The target was a bacterial bleomycin resistance protein, which protects cells by sequestering the drug. The antibody Fv sat on a site that combined hydrophobic strand residues with an acidic helix and the loop after it.

Target sequence: MKFHKLTPNLLVGDITASIDFYCNVLGFQQMMTVPETPPFDWAMLQHGEVMVMLQSRQSLGDELPELQALPGGGALLLYINVDDVDGLYAAVKDKMPVRKGLEETFYGMREFSVTDPDGFLLTFAQETRQT

Starting antibody: VH: QVQLLESGGKLVKPGGSLRLSCAASGFTVGYFPMIWIRQAPGKGLEWISYIGGSVDLTIYADSLMGRFTISRDNAKNSLYLQMNSLRTEDTAVYYCARRLLFLQGLLGGEDNSDHWGQGTLVTVSS VL: DIVMTQSPLSLPVTPGEPASISCRSSQSVGSSSGSNRLEWYLQKPGQSPQLLIYLASYRASGVPDRFSGSGSGTDFTLKISRVEAEDAGVYYCMQSRGGRYTFGGGTKVEIK

Predicted structure:
Amino acid sequence: MKFHKLTPNLLVGDITASIDFYCNVLGFQQMMTVPETPPFDWAMLQHGEVMVMLQSRQSLGDELPELQALPGGGALLLYINVDDVDGLYAAVKDKMPVRKGLEETFYGMREFSVTDPDGFLLTFAQETRQT
Amino acid sequence: QVQLLESGGKLVKPGGSLRLSCAASGFTVGYFPMIWIRQAPGKGLEWISYIGGSVDLTIYADSLMGRFTISRDNAKNSLYLQMNSLRTEDTAVYYCARRLLFLQGLLGGEDNSDHWGQGTLVTVSS
Amino acid sequence: DIVMTQSPLSLPVTPGEPASISCRSSQSVGSSSGSNRLEWYLQKPGQSPQLLIYLASYRASGVPDRFSGSGSGTDFTLKISRVEAEDAGVYYCMQSRGGRYTFGGGTKVEIK
């Protein structure tokens, strides 16, 4: 058996703000929403092979009340391999404060980190032998 | 394939107790929100109780006045309804059901429906 | 609790004709967020209920496109564009906000 894709569904406080961050800061494309017109309960966003989903706390709590009180953000770090980490860093650093600037790691990656509007940490990385 | 089978319904005198079982197959009961619904003879549907999936949260209809307890046993893949202080108005067919999860329907084009058992009859009569 | 009121209580229908069932809630089951937590069920004689519509307007798996749901807030409608003999039974609306569910009283659809 082979897994093919992982798509996180992130609990967010303001889905419009999250869509703006992922699309206009990070370059994701909005692929689908429910409902089709604002205000939204849920969105699916894509950048290349990477997809994320966003769900509002009210939508999640209406469906699964046992999850209503769970904290959002902070507990999940998303590690994302990219083709051009330097180009992405240059595009992002002027649009928002980066949490951890561009550096090379002992495990051979060139990476930087940002925090999304809900506190989810995103690290973008590229293998150093490709720089 | 998802299947639910209720059992344990029988004739019980007022004030008595009874435990209903709901055996699940084709899915793990501990991962899904589950509910009990009842239907008195010739009447409409009435929701009774809810139990959350991975995080235990139980919710009851106010009309039960604390007399019923929903629970599950993951080792037996079963849902239970413990009914105490039974009254004649508790006479009904009792259904268990697994609720439709929004994302399961959207992303796979698969099962975007809920699943109900066939019901078990509880009769409360002197 | 949110009270769900259906009308009509009984609906005799000639095969091939349209049918419309109304459901009204005592409180909004959709917020300004636009999501309406309202389902429609059909219970055929001798069977368990089966889901037709969820989120007010989305058809469940295997439900023919002659069934459509509409409405928002407190007022919802199920329409059958052309009733067939297999559509006979009792139709229920249900609100599903926050794990506390409420069914409407039901509408019996009879084929004349």

Target V34 and W42 lay in the strands, D62 and E63 in the helix, and L64, P65 and E66 in the loop. Numbering runs sequentially along each chain rather than following an antibody scheme. All structures and binding effects here were computed, and none was measured. Each mutant was compared with the parent sequence, the best design up to that point, and only improvements were carried forward.

## Mutant 1: heavy-chain Y50->E, L57->S and L106->D

Heavy-chain Y50 and L57 had rested against target P65 and E66, with Y50 hydrogen-bonding to E66, while L106 had covered target V34 and W42. The modelled interface deteriorated sharply. No reliable placement emerged, so new contacts could not be assigned. Acids beside a glutamate and a hydrophobic patch were plausible liabilities, though the substitutions were not separated.

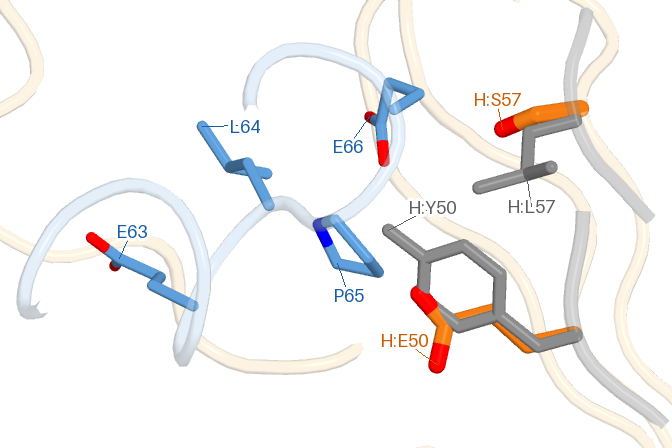
Heavy-chain Y50->E and L57->S, overlaid on the parent's pose near target E63, L64, P65 and E66, with old side chains gray, new ones orange and target residues blue. Here and below, any dashes link polar atoms that lie close in one sampled model; the text counts only contacts that most of the models share.

## Mutant 2: heavy-chain L106->Y, light-chain R37->H

L106 had touched target V34 and W42, and R37 had hydrogen-bonded to target S59 while lying against D62 and E63. This pair was expected to hurt. The tyrosine met target M32 and W42, but the histidine kept only D62. A shorter, mostly neutral side chain probably suited the acidic helix less well than arginine.

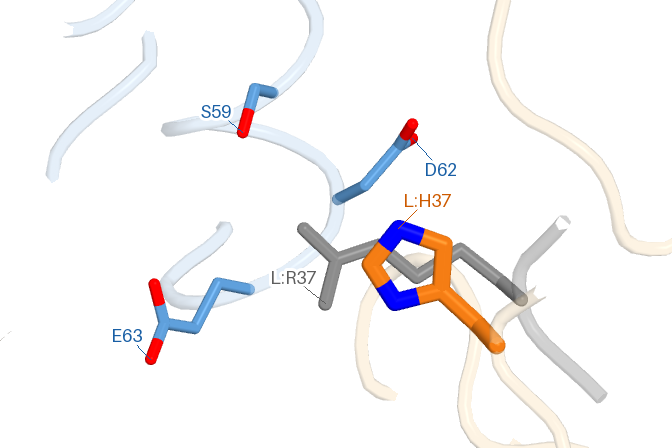
Light-chain R37->H with target S59, D62 and E63.

## Mutant 3: heavy-chain F102->Y, light-chain Y58->T

F102 had leaned on target V34 and W42 and made a backbone hydrogen bond to E63; Y58 had grazed target V34 and P35. By the model, the mutant was less likely to bind. The new tyrosine kept the backbone bond but lost the hydrophobic contacts, and the threonine made no lasting contact. Either loss could have mattered.

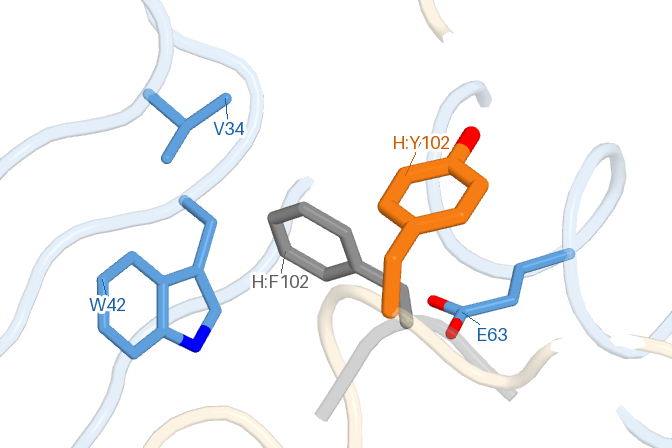
Heavy-chain F102->Y with target V34, W42 and E63.

## Mutant 4: heavy-chain I59->E and L107->V

I59 had contacted target P65, and L107 had reached target W42 and M53. The combination was computed to be unfavorable. The glutamate found no steady partner, the valine only brushed target K5, and heavy-chain F102 came away from target V34 and W42. Lost hydrophobic packing apparently outweighed a new salt bridge between light-chain R37 and target E63.

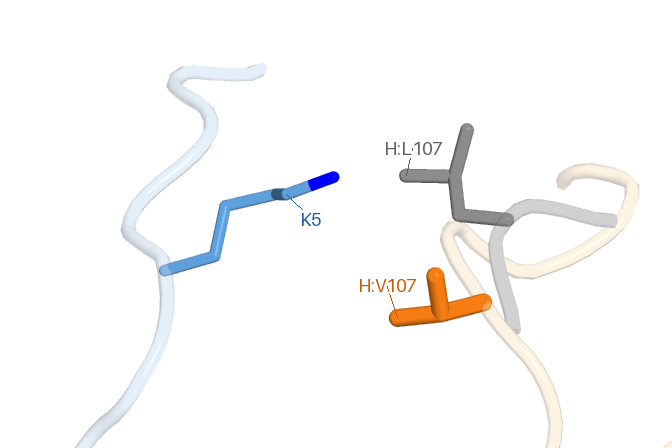
Heavy-chain L107->V near target K5, with the parent overlaid on the new pose.

## Mutant 5: heavy-chain G53->H, light-chain S33->Y

The G53 backbone had hydrogen-bonded to target E66, and S33 to target D41. Predicted binding stayed about the same. The histidine kept the backbone bond, added a side-chain bond to E66 and touched target L64 and L67, while the tyrosine traded D41 for target Q58. Gains and losses may have cancelled.

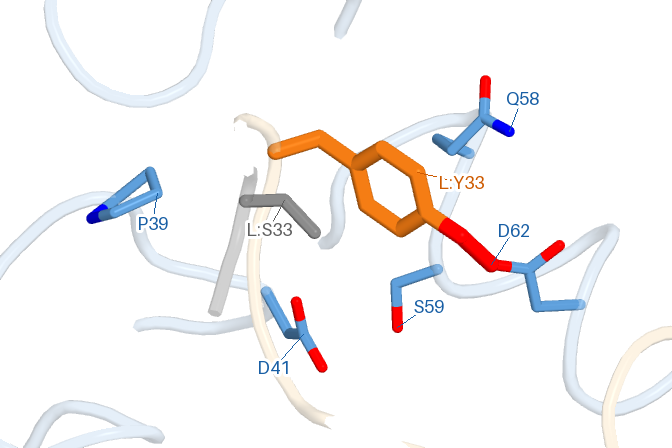
Light-chain S33->Y with target P39, D41, Q58, S59 and D62.

## Mutant 6: light-chain Y58->I

Y58 had only skimmed target V34 and P35. With isoleucine there, the modelled interface deteriorated. The new residue still grazed V34, so the contacts explained little. The aromatic ring may have supported neighboring loops, which would also fit the earlier threonine mutant.

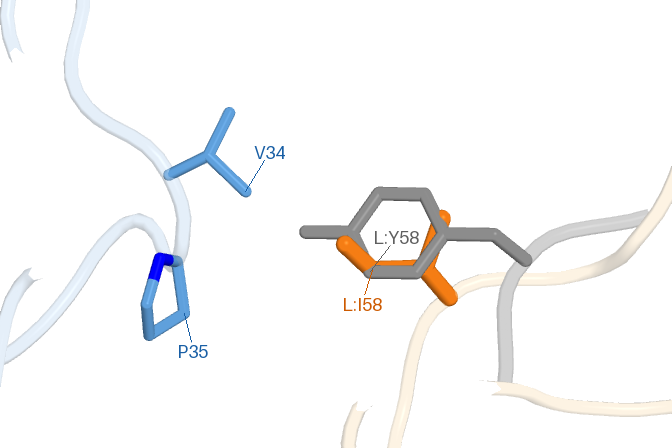
Light-chain Y58->I with target V34 and P35.

## Mutant 7: heavy-chain L101->A

L101 had made glancing contact with target E63 and L64. Shortening it was computed to be neutral. Alanine sat more closely against both, and heavy-chain L103 gained target V34 and E63, but heavy-chain F102 lost V34 and W42. The loop seemed to redistribute its contacts without net benefit.

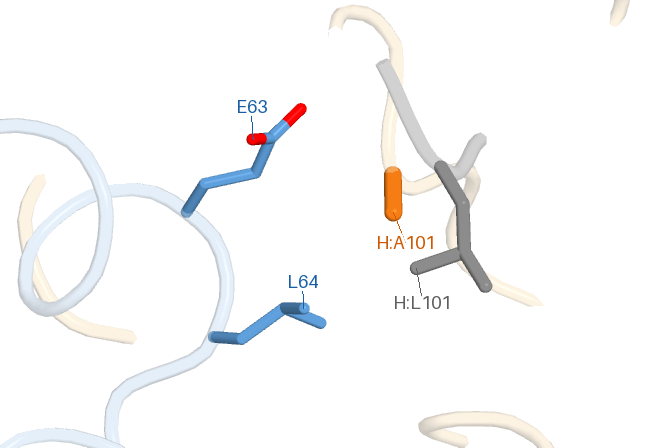
Heavy-chain L101->A with target E63 and L64.

## Mutant 8: heavy-chain I59->V

I59 had lain against target P65. The substitution was expected neither to help nor to hurt. Valine no longer touched the target consistently, suggesting that this contact contributed little.

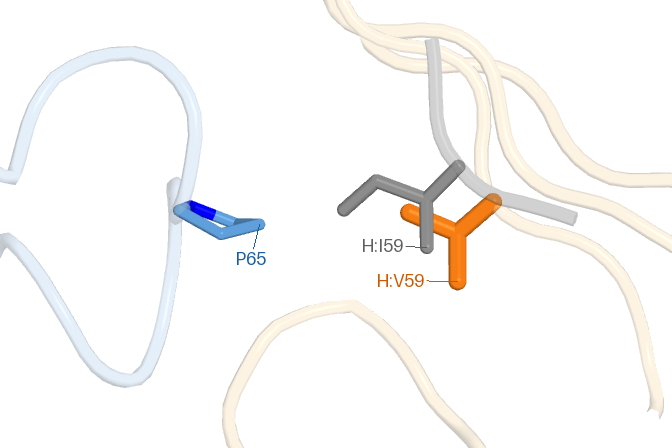
Heavy-chain I59->V with target P65.

## Mutant 9: heavy-chain L57->F, light-chain S33->G

L57 had covered target P65 and E66, and S33 had hydrogen-bonded to target D41. The modelled interface improved, and this mutant became the parent sequence. Phenylalanine kept the same partners, perhaps offering the proline a broader face. The backbones of light-chain G33 and G34 now bonded to target D41, and that of light-chain S32 to target Q58. Glycine's flexibility may have allowed this, but neither substitution was tested alone.

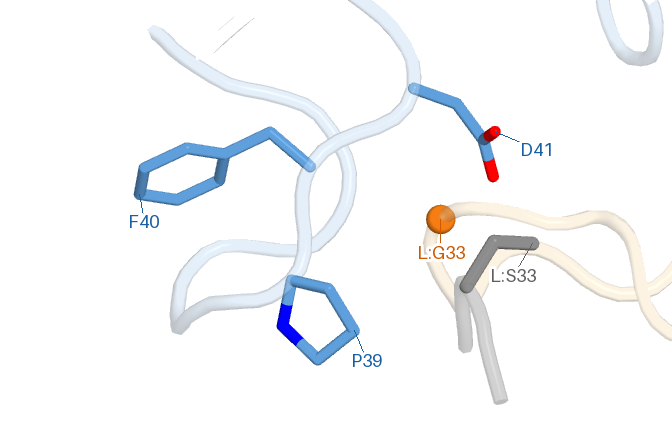
Light-chain S33->G with target P39, F40 and D41.

## Mutant 10: heavy-chain F57->Y

F57 had rested on target P65 and E66. By the model, the mutant was about as likely to bind as its parent. Tyrosine held the same contacts, so its hydroxyl apparently added nothing to the ring's contribution.

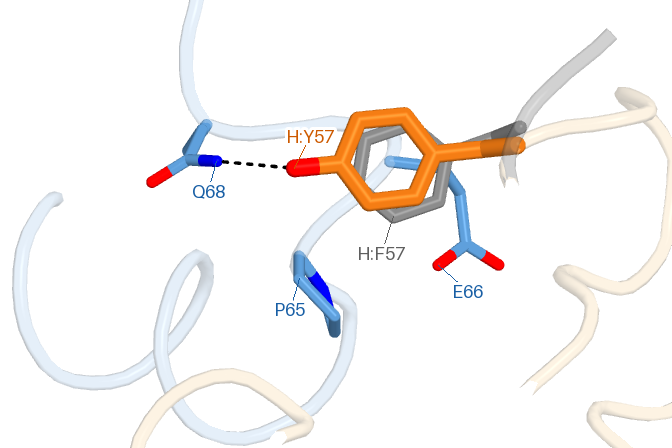
Heavy-chain F57->Y with target P65, E66 and Q68.

## Mutant 11: light-chain S96->P

S96 had been in marginal contact with target D62. The modelled interface held steady. Proline remained just as peripheral, which probably explained the tolerance.

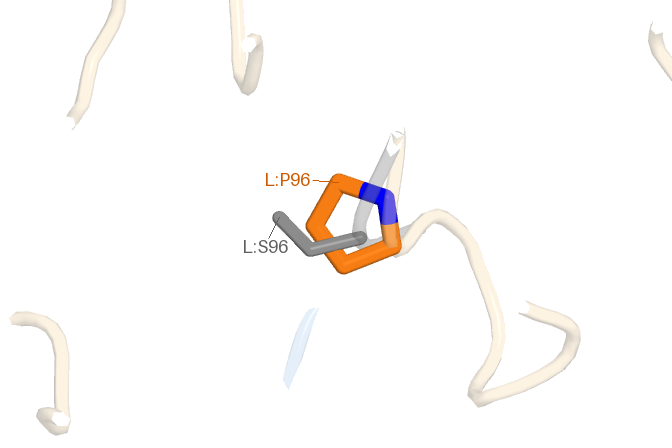
Light-chain S96->P, with no target residue near enough to draw.

## Mutant 12: heavy-chain G105->R

G105 had made no stable contact with the target. Arginine was computed to be favorable and joined the parent sequence. It had no steady target partner either, but heavy-chain L101 and F102 gained packing against target E63, and light-chain S32 gained a hydrogen bond to target Q58. The effect may have been indirect, through loop shape or long-range attraction to the acidic site.

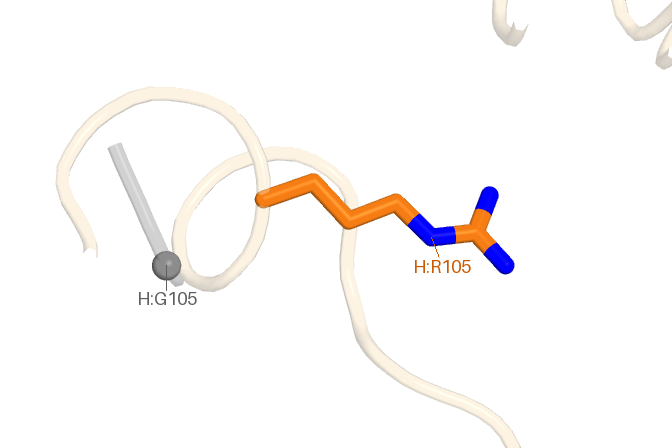
Heavy-chain G105->R, with the parent overlaid on the new pose and no target residue near enough to draw.

## Mutant 13: heavy-chain L106->Y

In this parent, L106 had touched target M32 and W42. Tyrosine made little difference to predicted binding. It kept both and added target V34, while heavy-chain F102 lost packing against target E63. This tolerance pointed toward light-chain R37->H as the problem in mutant 2, although the backgrounds differed.

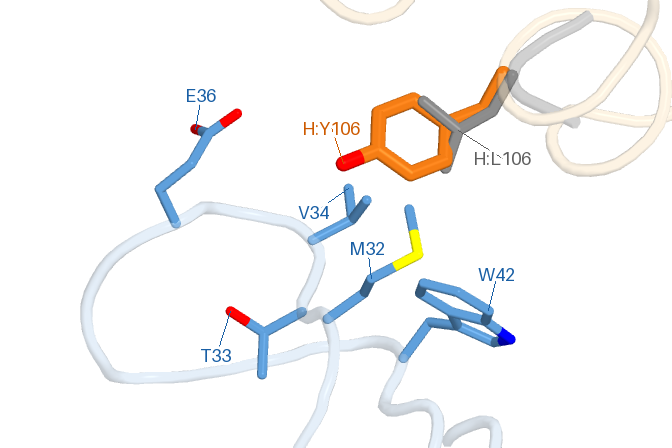
Heavy-chain L106->Y with target M32, T33, V34, E36 and W42.

## Mutant 14: light-chain G34->I

G34 had lightly brushed target P35, P39 and D41. The change was computed to be roughly neutral. Isoleucine settled against target Q58 and D62, a gain possibly offset by losses elsewhere, including the hydrogen bond from light-chain S31 to target D41.

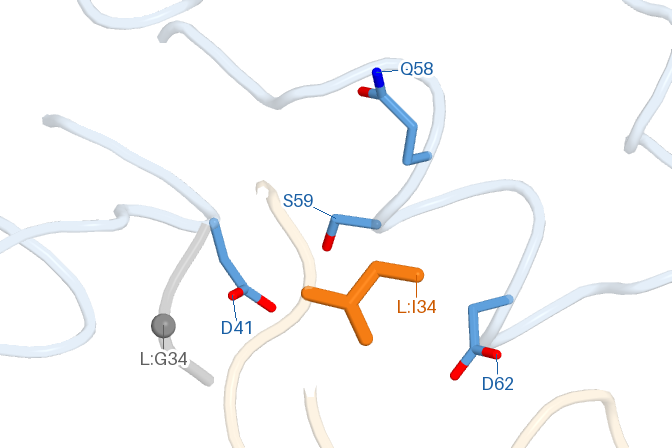
Light-chain G34->I near target D41, Q58, S59 and D62, with the parent overlaid on the new pose.

## Mutant 15: heavy-chain L106->V

L106 had spanned target M32 and W42. Valine was expected to hurt. It kept W42 but exchanged M32 for V34, and heavy-chain L101 and F102 lost their packing against target E63. A shorter side chain, branched next to the backbone, may have fitted this loop less well than leucine or tyrosine.

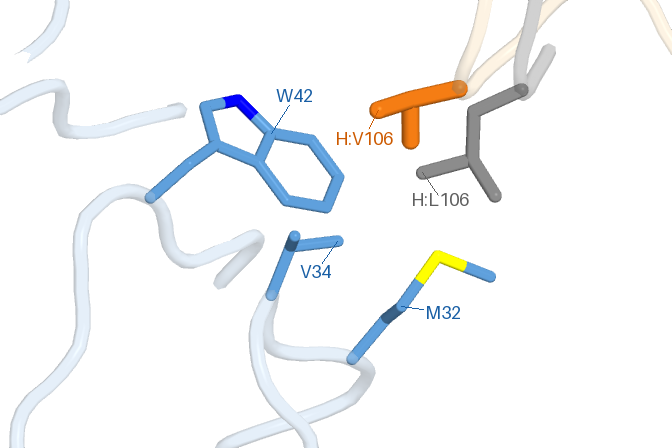
Heavy-chain L106->V with target M32, V34 and W42.

## Mutant 16: heavy-chain L101->P, light-chain G33->S and G34->I

L101 had contacted target E63 and L64, G33 had made backbone hydrogen bonds to target F40 and D41, and G34 had grazed target P35, P39 and D41. The mutant was more likely to bind, by the model, and became the parent sequence.

Proline kept L64, the restored serine met target Q58, and isoleucine lay against Q58 and D62. Heavy-chain P33 also gained target L64, and light-chain S35 gained target P35. Since G34->I alone had been neutral, the benefit presumably needed at least one other substitution, perhaps through proline stiffening its loop.

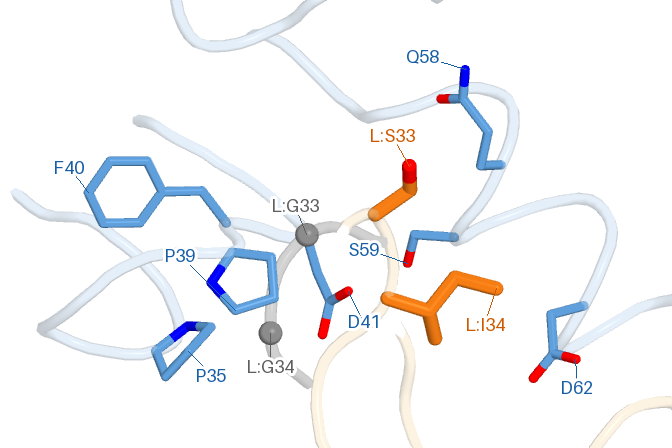
Light-chain G33->S and G34->I with target P35, P39, F40, D41, Q58, S59 and D62.

## Mutant 17: heavy-chain Y50->V, F57->W and L106->I

Y50 and F57 had both contacted target P65 and E66, with Y50 hydrogen-bonding to E66, and L106 had touched target W42. The set was computed to be strongly unfavorable. Valine lost steady contact, tryptophan shifted to target E63 and P65, and isoleucine met V34 and W42. Heavy-chain G53 also lost its bond to target E66. Releasing E66 was a likely cause, though no substitution was isolated.

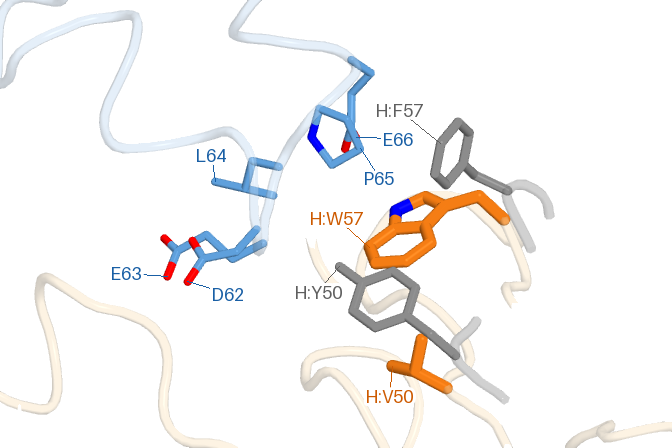
Heavy-chain F57->W and Y50->V with target D62, E63, L64, P65 and E66.

## The best design and what the predictions favored

Mutant 16 was the best overall: VH: QVQLLESGGKLVKPGGSLRLSCAASGFTVGYFPMIWIRQAPGKGLEWISYIGGSVDFTIYADSLMGRFTISRDNAKNSLYLQMNSLRTEDTAVYYCARRLPFLQRLLGGEDNSDHWGQGTLVTVSS VL: DIVMTQSPLSLPVTPGEPASISCRSSQSVGSSSISNRLEWYLQKPGQSPQLLIYLASYRASGVPDRFSGSGSGTDFTLKISRVEAEDAGVYYCMQSRGGRYTFGGGTKVEIK

It differed from the start by heavy-chain L57->F, L101->P and G105->R and light-chain G34->I. By the model it was far more likely to bind, and its interface was predicted with confidence.

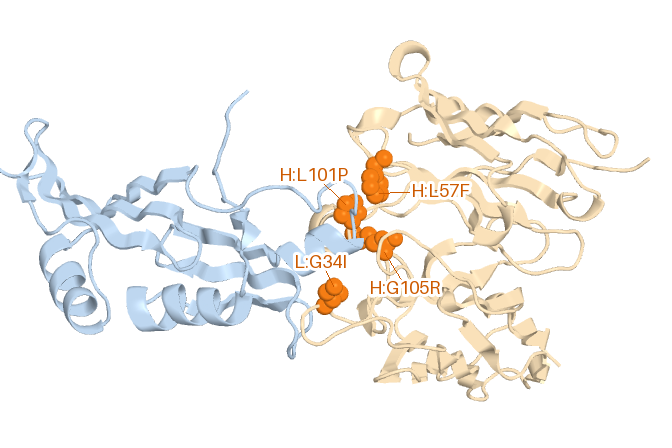
The whole final complex, with the target pale blue, the antibody pale orange and side chains that differ from the start as orange spheres.

At target P65 and E66, the predictions favored a hydrogen-bonding tyrosine at heavy-chain 50 and phenylalanine or tyrosine at 57. Over target W42 they favored hydrophobic heavy-chain F102, L103 and L106, with tyrosine tolerated at 106. Arginine was preferred to glycine at heavy-chain 105 despite having no steady contact.

Around target D41 and D62, they favored positive charge and hydrogen bonding, supplied by light-chain R37, R97 and S35 and the backbone of G98. Light-chain I34 and heavy-chain P101 were favored as part of a combination with light-chain S33.

The clearest substitutions to avoid were heavy-chain L106->V and light-chain Y58->I, each predicted to hurt alone. Combined mutants also argued, less directly, against replacing heavy-chain Y50, F102 or L107 or light-chain R37, and against adding acidic side chains opposite this acidic and hydrophobic site.